Side-Chain Edits in a Minibinder for a Haloacid Dehalogenase

The target was a haloacid dehalogenase from Chloroflexota.

Target sequence: MAIHAVIFDLGGTLIDWPDWDEDVLRRWGLSYDYLRAKAPDRDWPAKECYVDAMRGAELAHWQRVNTIQASATPEEVLQEGFQTLGCTVSDAELRIALDGYGQAVNGWAMVFPDAVPTLLSLRKQGYRIGLLSNTWWAAAWHNSDLATHGLDSLLDVVLYTSELPHSKPHPEVFRIVSKLLEVDPSECIMVGDRLVDDVSGALGAGMRGIWKKTPYPWPEPAHIQPTAIITHLAELLPLLETLNMQ

Starting binder sequence: SILEKLEEFKERYKEKGMPEIYIKQLEFAIEDYPRKLKKYKKYGIPQEDVDEEVEAFLKLMEKILKE

Predicted structure:
Amino acid sequence: MAIHAVIFDLGGTLIDWPDWDEDVLRRWGLSYDYLRAKAPDRDWPAKECYVDAMRGAELAHWQRVNTIQASATPEEVLQEGFQTLGCTVSDAELRIALDGYGQAVNGWAMVFPDAVPTLLSLRKQGYRIGLLSNTWWAAAWHNSDLATHGLDSLLDVVLYTSELPHSKPHPEVFRIVSKLLEVDPSECIMVGDRLVDDVSGALGAGMRGIWKKTPYPWPEPAHIQPTAIITHLAELLPLLETLNMQ
Amino acid sequence: SILEKLEEFKERYKEKGMPEIYIKQLEFAIEDYPRKLKKYKKYGIPQEDVDEEVEAFLKLMEKILKE
Repeated sequence: MAIHAVIFDLGGTLIDWPDWDEDVLRRWGLSYDYLRAKAPDRDWPAKECYVDAMRGAELAHWQRVNTIQASATPEEVLQEGFQTLGCTVSDAELRIALDGYGQAVNGWAMVFPDAVPTLLSLRKQGYRIGLLSNTWWAAAWHNSDLATHGLDSLLDVVLYTSELPHSKPHPEVFRIVSKLLEVDPSECIMVGDRLVDDVSGALGAGMRGIWKKTPYPWPEPAHIQPTAIITHLAELLPLLETLNMQ
Repeated sequence: SILEKLEEFKERYKEKGMPEIYIKQLEFAIEDYPRKLKKYKKYGIPQEDVDEEVEAFLKLMEKILKE
């Protein structure tokens, strides 16, 4: 079956946060500073407590994604962090906290230099292009990154799991993106850096899956066999041409 | 050097009258390279890995230019 659509993961595939582990706590700290500045009349917990609680909520979210493929909204993640702190917050206070985090992470992502040229080359050859990202972030935060790096106009469908009940590798999110792209799953190929989430998820939905290897220590179960392995997006178009000639 | 190669490709793209979006990506890569080197070095990622990413980009840009 010929490939007519390419679906990309976001992090580790089109954009990256190479300093995530080193800087994530500082970014939560910046979000706390914003919260204190905008809601100064409340007695907020100490910064370290806030940062630990919010990072803890974030990690608990990823644990639920990994075990039961359950998504969460950014409101739900921050509410869980506030619950850990013993804080009941108003809708207005929650909005301020969300805005603080959104500003703290704005501009943090780096784009892979071959991402835009690769997407342009794929579009020139008539491929439909989708994005399917596991995230708890608000769509607006990711859309800002896409716009900053010139990616937003190159994607036909953009799907963030923060707006869905399930996350990759759950088959429903792959079926949704193929339906929105108006192609059968057998005509789709997923490109992502997660062998389990991206590749096995795509294969389980009747798609093909390309593993874009990164240095991150994601699980690599031996039974998952990707359609192909690449290390740079620039390898993608020649590979697709070869697959379509078969 | 990597910056010299990027500048050379930018001039080649301009001379050929290639679409502005490609020229903008070359300009972005030039601006981003020294920042990426500083950021990656801080976290122990060697310059060779940054250069490899740029070389992969330039290989693609060479193919596009020849089409």

All structures and changes in binding described here were computed, not measured.

The first candidate, with aspartate in place of Glu52 in the binder's third helix, was predicted to bind the target more strongly. Glutamate had packed against the target's His232, whereas aspartate, with the same charge and one carbon fewer, only grazed it. The binder's neighboring Glu53 gained a contact with the target's Pro113, so the benefit may have come from a small adjustment of the helix. This candidate became the working design.

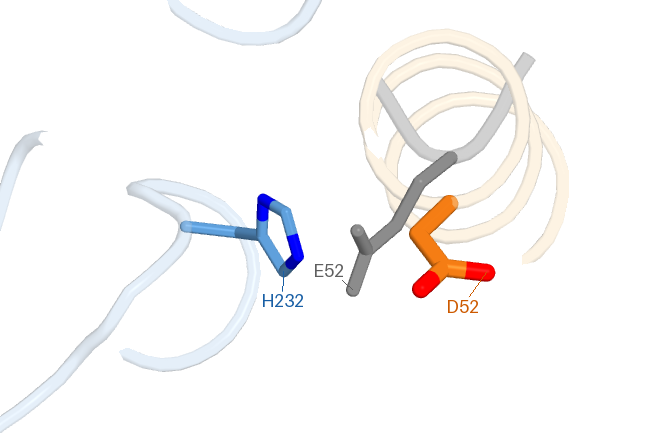
Aspartate in place of Glu52 near His232, with the old side chain in gray, the new one in orange and the target's residues in blue. Each close-up shows one of several predicted models, with close polar atoms joined by dashes; the description keeps to bonds found in a majority of the models.

When leucine was introduced in place of Ala56 in the same helix, predicted binding was greatly weakened. Alanine had rested its methyl group on the target's His232, but with leucine the complex could not be modelled with confidence. The branched side chain may have fitted poorly against the histidine. Alanine was retained.

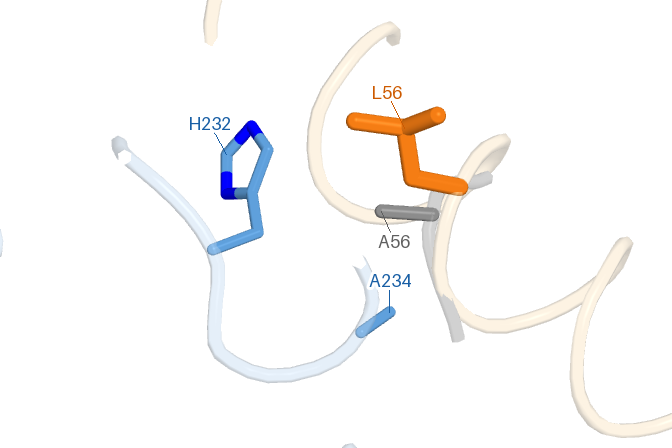
Leucine in place of Ala56, with the target's His232 and Ala234.

Were the binder to take on arginine in place of Leu60, the expected result would be a large loss of binding. Leucine, also in the third helix, had lain against the target's Pro117, Thr118 and Ala234, and the arginine variant gave no reliable binding arrangement. This largely nonpolar patch probably offered little to compensate a charged group for leaving water. The edit was discarded.

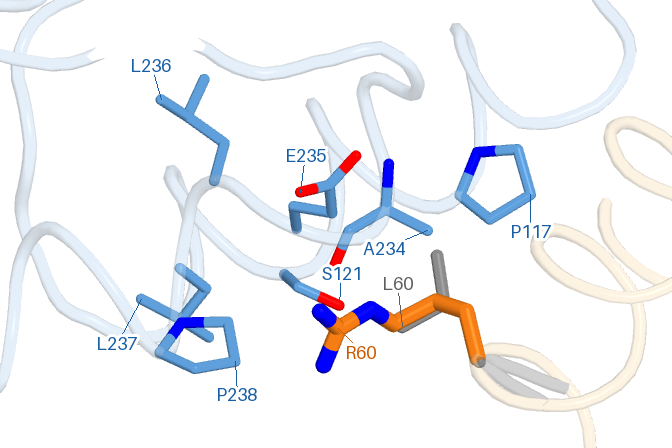
Arginine in place of Leu60, laid onto the earlier design's pose, near the target's Pro117, Ser121 and Ala234 to Pro238.

Aspartate in place of Tyr43, in the binder's second helix, was predicted to weaken binding severely. Tyrosine had made hydrogen bonds to the backbone of the target's Pro18, Asp19 and Trp20 and had packed against Pro18, Asp19 and Glu22. With aspartate, the binder's placement became uncertain. A short acidic side chain would lack the ring's reach and would plausibly be repelled by this acidic stretch, and tyrosine stayed.

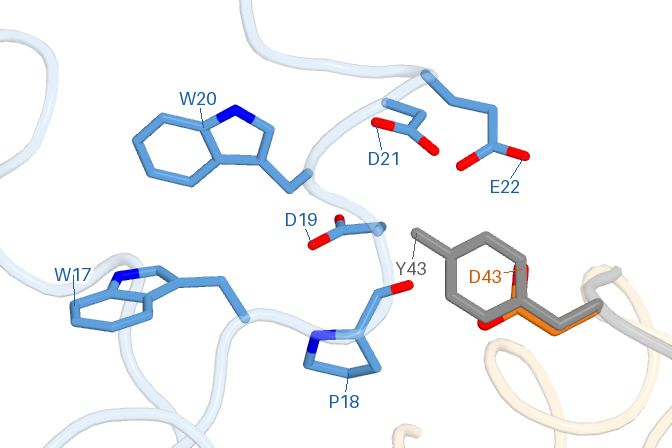
Aspartate in place of Tyr43, laid onto the earlier design's pose, beside the target's Trp17 to Glu22.

With leucine in place of Ile45, in the loop between the binder's second and third helices, computed binding was greatly improved. Isoleucine had packed against the target's Pro215, while leucine only brushed Pro18, and the binder's Tyr43 lost its hydrogen bond to the Pro18 backbone. These contacts did not explain the gain, although moving the side chain's branch point may have suited the loop's shape. Leu45 joined Asp52 in the working design.

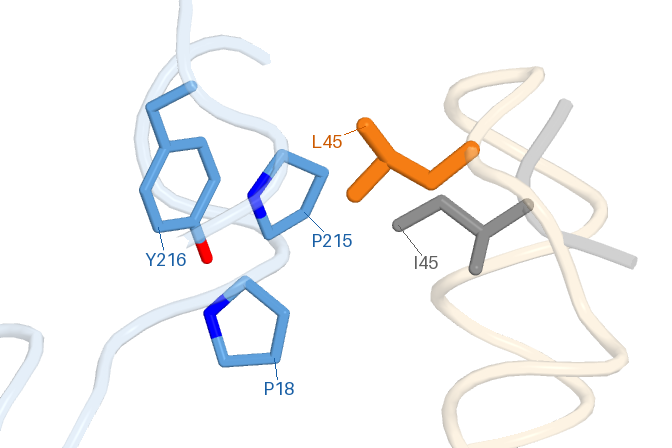
Leucine in place of Ile45, with the target's Pro18, Pro215 and Tyr216.

Giving the binder lysine in place of the new Leu45 led to a large predicted loss of binding. Leucine's light touch on the target's Pro18 was exchanged for equally marginal contacts with Pro215 and Tyr216. Since both isoleucine and leucine allowed a bound complex and leucine far outperformed lysine, the position appeared to favor a nonpolar side chain of a particular shape. Leucine was kept.

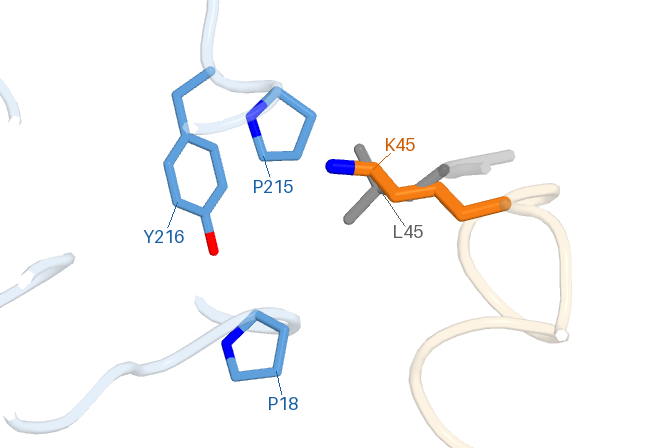
Lysine in place of Leu45, with the target's Pro18, Pro215 and Tyr216.

Glycine in place of Pro46, in the same binder loop, was predicted to weaken binding greatly. Neither residue made a lasting contact with the target, but the interface changed elsewhere. The binder's Lys36 left the target's Met110, and its Lys39 gave up a salt bridge with Asp19 for one with Asp16 and a hydrogen bond to Tyr216. Proline restricts the backbone and glycine frees it, so the loop may have been holding the helices in position. Proline remained.

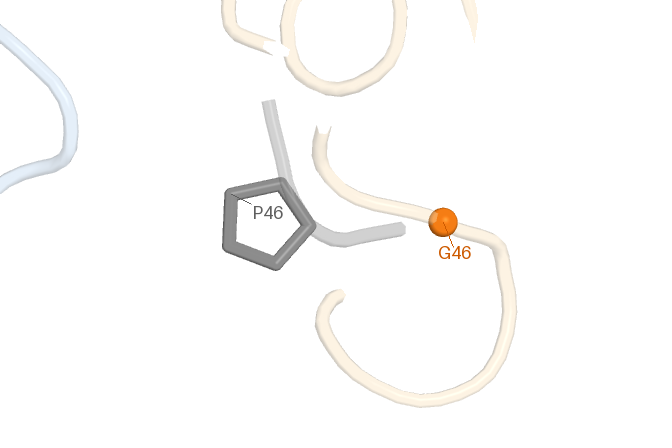
Glycine in place of Pro46, with the old binder laid onto the new pose and no target residue close enough to be drawn.

When histidine was introduced in place of the binder's Ala56, predicted binding was left essentially unchanged. Histidine preserved the packing against the target's His232 and added a hydrogen bond to it. Size alone therefore could not account for the earlier leucine result; a flat, polar ring was apparently accommodated where a branched hydrocarbon was not. The working design kept alanine.

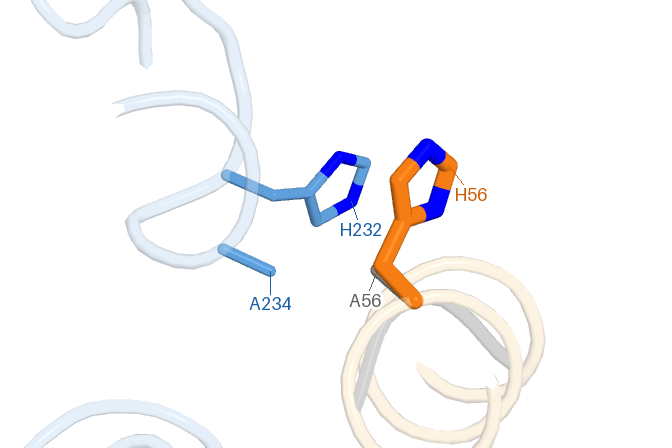
Histidine in place of Ala56, with the target's His232 and Ala234.

Placing tryptophan instead of Lys36 in the binder's second helix gave an improvement in predicted binding. Lysine had packed only against the target's Met110, whereas the indole ring reached Asp16, Met110 and Phe112. The binder's Ala29 also met the target's Pro113, its Arg35 gained a hydrogen bond to the Trp108 backbone, and its Lys39 switched salt bridges from Asp19 to Asp16, although its Tyr40 lost contact with Pro18. Broader coverage of the nonpolar methionine and phenylalanine was a likely source of the gain. Trp36 was carried forward with Leu45 and Asp52.

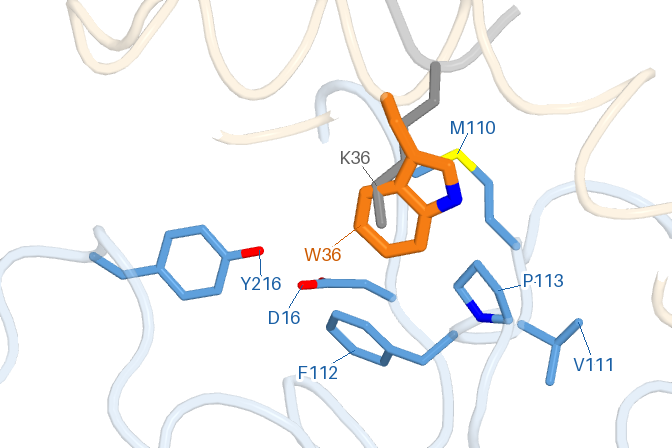
Tryptophan in place of Lys36, with the target's Asp16, Met110 to Pro113 and Tyr216.

Arginine in place of Lys42, further along the binder's second helix, was predicted to leave binding about as it was. Both positively charged side chains formed a salt bridge with the target's Asp19, and arginine also packed against it. The extra contact evidently added little, and the edit was not adopted.

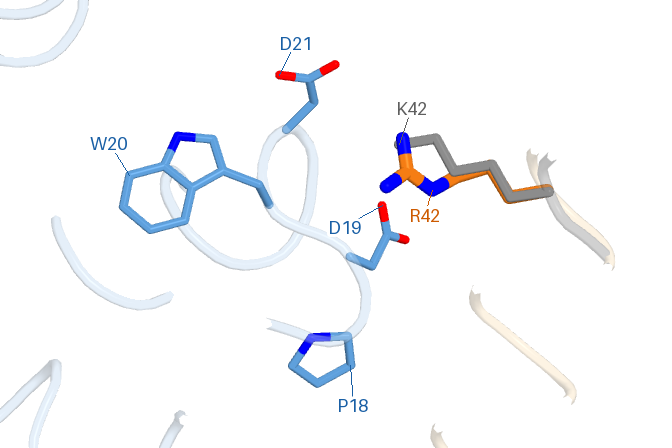
Arginine in place of Lys42, with the target's Pro18 to Asp21.

When histidine took the place of Phe28 in the binder's second helix, computed binding was weakened. Phenylalanine had packed against the target's Val111 and His149, but histidine reached only Val111, and the binder's Ala29 and Ile64 lost their respective contacts with the target's Pro113 and Pro117. The smaller, more polar ring seemed to cover this surface less well, and phenylalanine was retained.

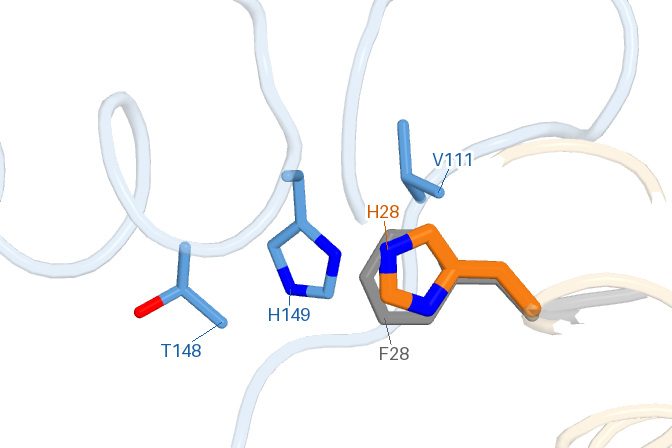
Histidine in place of Phe28, with the target's Val111, Thr148 and His149.

Were the binder to carry asparagine in place of Phe57, in its third helix, a large loss of binding would be expected. Phenylalanine had spanned the target's Pro113, Asp114 and Pro117. Asparagine still touched the first two and made a hydrogen bond to the Pro113 backbone, but no longer reached Pro117. Elsewhere, the binder's Arg35 and Lys42 gained salt bridges with the target's Asp19 and Glu22, while its Ala29, Lys39 and Ile64 lost contacts. The new polar interactions apparently could not replace an aromatic ring lying against two prolines, and the edit was dropped.

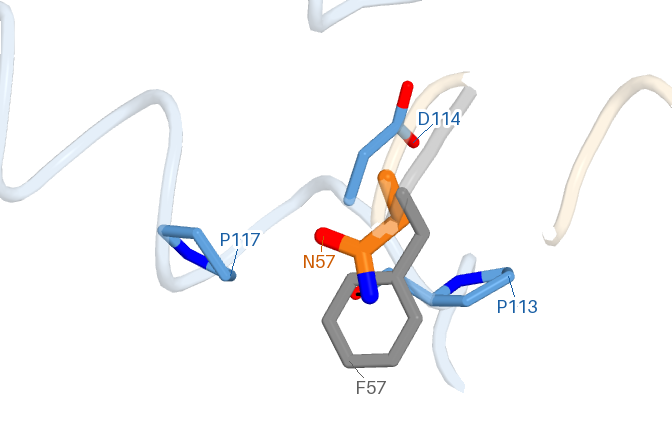
Asparagine in place of Phe57, with the target's Pro113, Asp114 and Pro117.

Leucine in place of Ile64, late in the binder's third helix, made no appreciable difference to predicted binding. Isoleucine had packed against the target's Pro117, while leucine only skimmed Pro117 and Ser121. Close packing from this position thus seemed to matter little. The working design was unchanged.

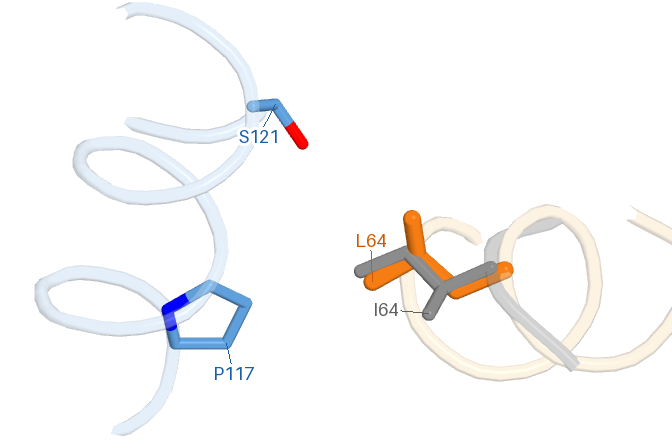
Leucine in place of Ile64, with the target's Pro117 and Ser121.

When leucine was introduced in place of Arg35 in the binder's second helix, modelled binding stayed much the same. Leucine packed against the target's Pro18 and Met110 as arginine had, but could not make the hydrogen bond to the Trp108 backbone, and the binder's Ile64 lost touch with the target's Pro117. The useful part of arginine may have been its hydrocarbon stem. With no gain, Arg35 stayed.

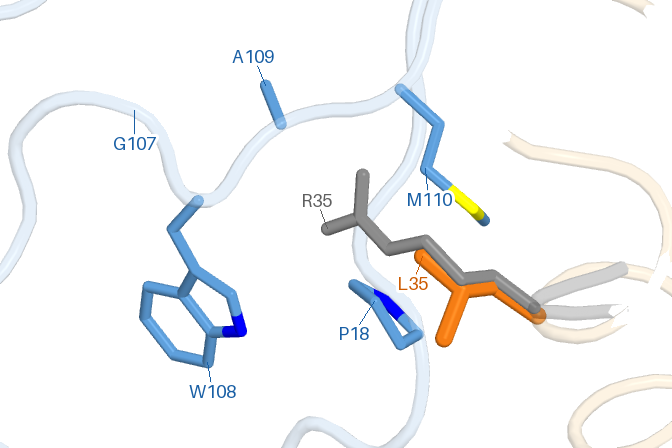
Leucine in place of Arg35, with the target's Pro18 and Gly107 to Met110.

Substituting phenylalanine in place of the binder's Lys39 resulted in a predicted loss of binding. Lysine had packed among the target's Asp16, Pro18, Met110 and Tyr216, forming a salt bridge with Asp16 and a hydrogen bond to the Trp17 backbone. Phenylalanine packed against Pro18, Pro215 and Tyr216 but could make neither polar interaction, and the binder's Trp36 shifted from Asp16 to Pro18. Although its Arg35 gained a salt bridge with the target's Asp19, the pocket appeared to prefer a positive charge at position 39. Lysine was kept.

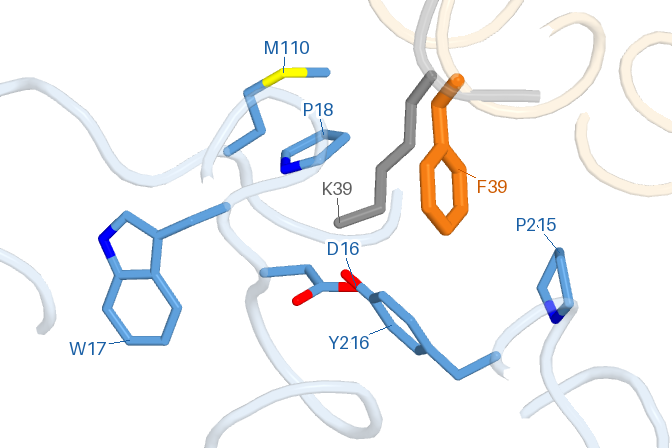
Phenylalanine in place of Lys39, with the target's Asp16 to Pro18, Met110, Pro215 and Tyr216.

Alanine in place of the binder's Lys42 was predicted to leave binding essentially as it was. The salt bridge with the target's Asp19 disappeared, alanine made no persistent contact, and the binder's Ile64 again left the target's Pro117. Together with the arginine result, this suggested that the bridge contributed little, perhaps because water competed for both charges. The edit was not carried forward.

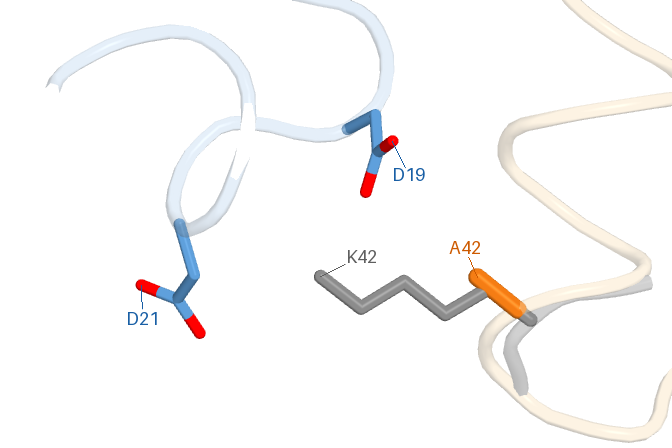
Alanine in place of Lys42, with the target's Asp19 and Asp21.

When proline was introduced in place of the binder's Ala56, predicted binding was weakened. Proline still packed against the target's His232, but the binder's Ile64 lost contact with Pro117, a change also seen with neutral edits. A likelier cause was distortion of the third helix, since proline lacks the backbone hydrogen that helical bonding requires. Alanine remained.

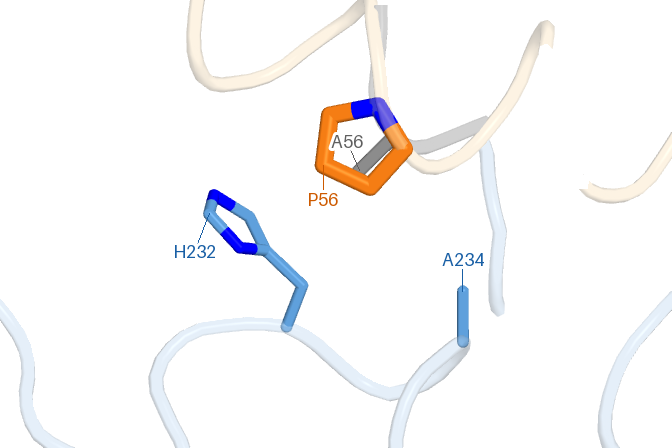
Proline in place of Ala56, with the target's His232 and Ala234.

The best design overall thus carried tryptophan in place of Lys36, leucine in place of Ile45 and aspartate in place of Glu52. It was predicted to bind far better than the starting design, with a confidently modelled interface.

Final binder sequence: SILEKLEEFKERYKEKGMPEIYIKQLEFAIEDYPRWLKKYKKYGLPQEDVDDEVEAFLKLMEKILKE

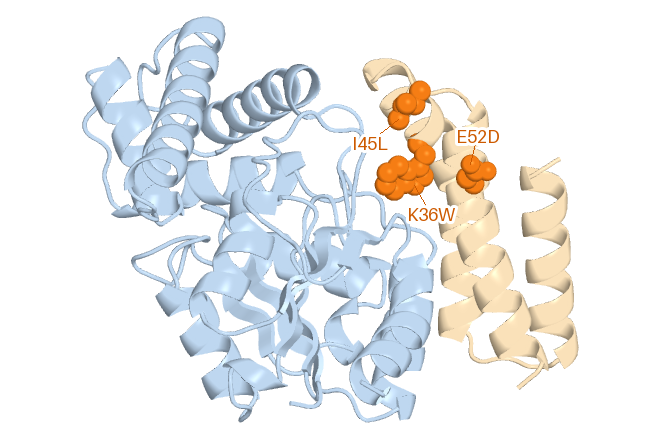
The whole final complex, with the target in pale blue, the binder in pale orange and the side chains that differ from the start as orange spheres.

For this target, the predictions favored aromatic and nonpolar side chains across the surface running from its Met110 to Pro117. The binder's Phe28 covered Val111 and His149, its Trp36 covered Met110 and Phe112, its Phe57 lay against Pro113 and Pro117, and its Leu60 met Pro117 and Ala234. At each position, the polar or charged alternative fared worse.

Beside the target's acidic loop, the predictions favored lysine at binder position 39, paired with Asp16, and tyrosine at 43, which in the final model lay against the target's Pro215 to Pro217. Within the binder, they also preferred leucine at 45, proline at 46, aspartate at 52, and alanine or histidine at 56, while positions 35, 42 and 64 tolerated the alternatives tried. The edits they warned against were those that put charge at 45 or 60, an acid at 43 or phenylalanine at 39, shrank the rings at 28 or 57, loosened the loop with glycine at 46, or placed leucine or proline at 56.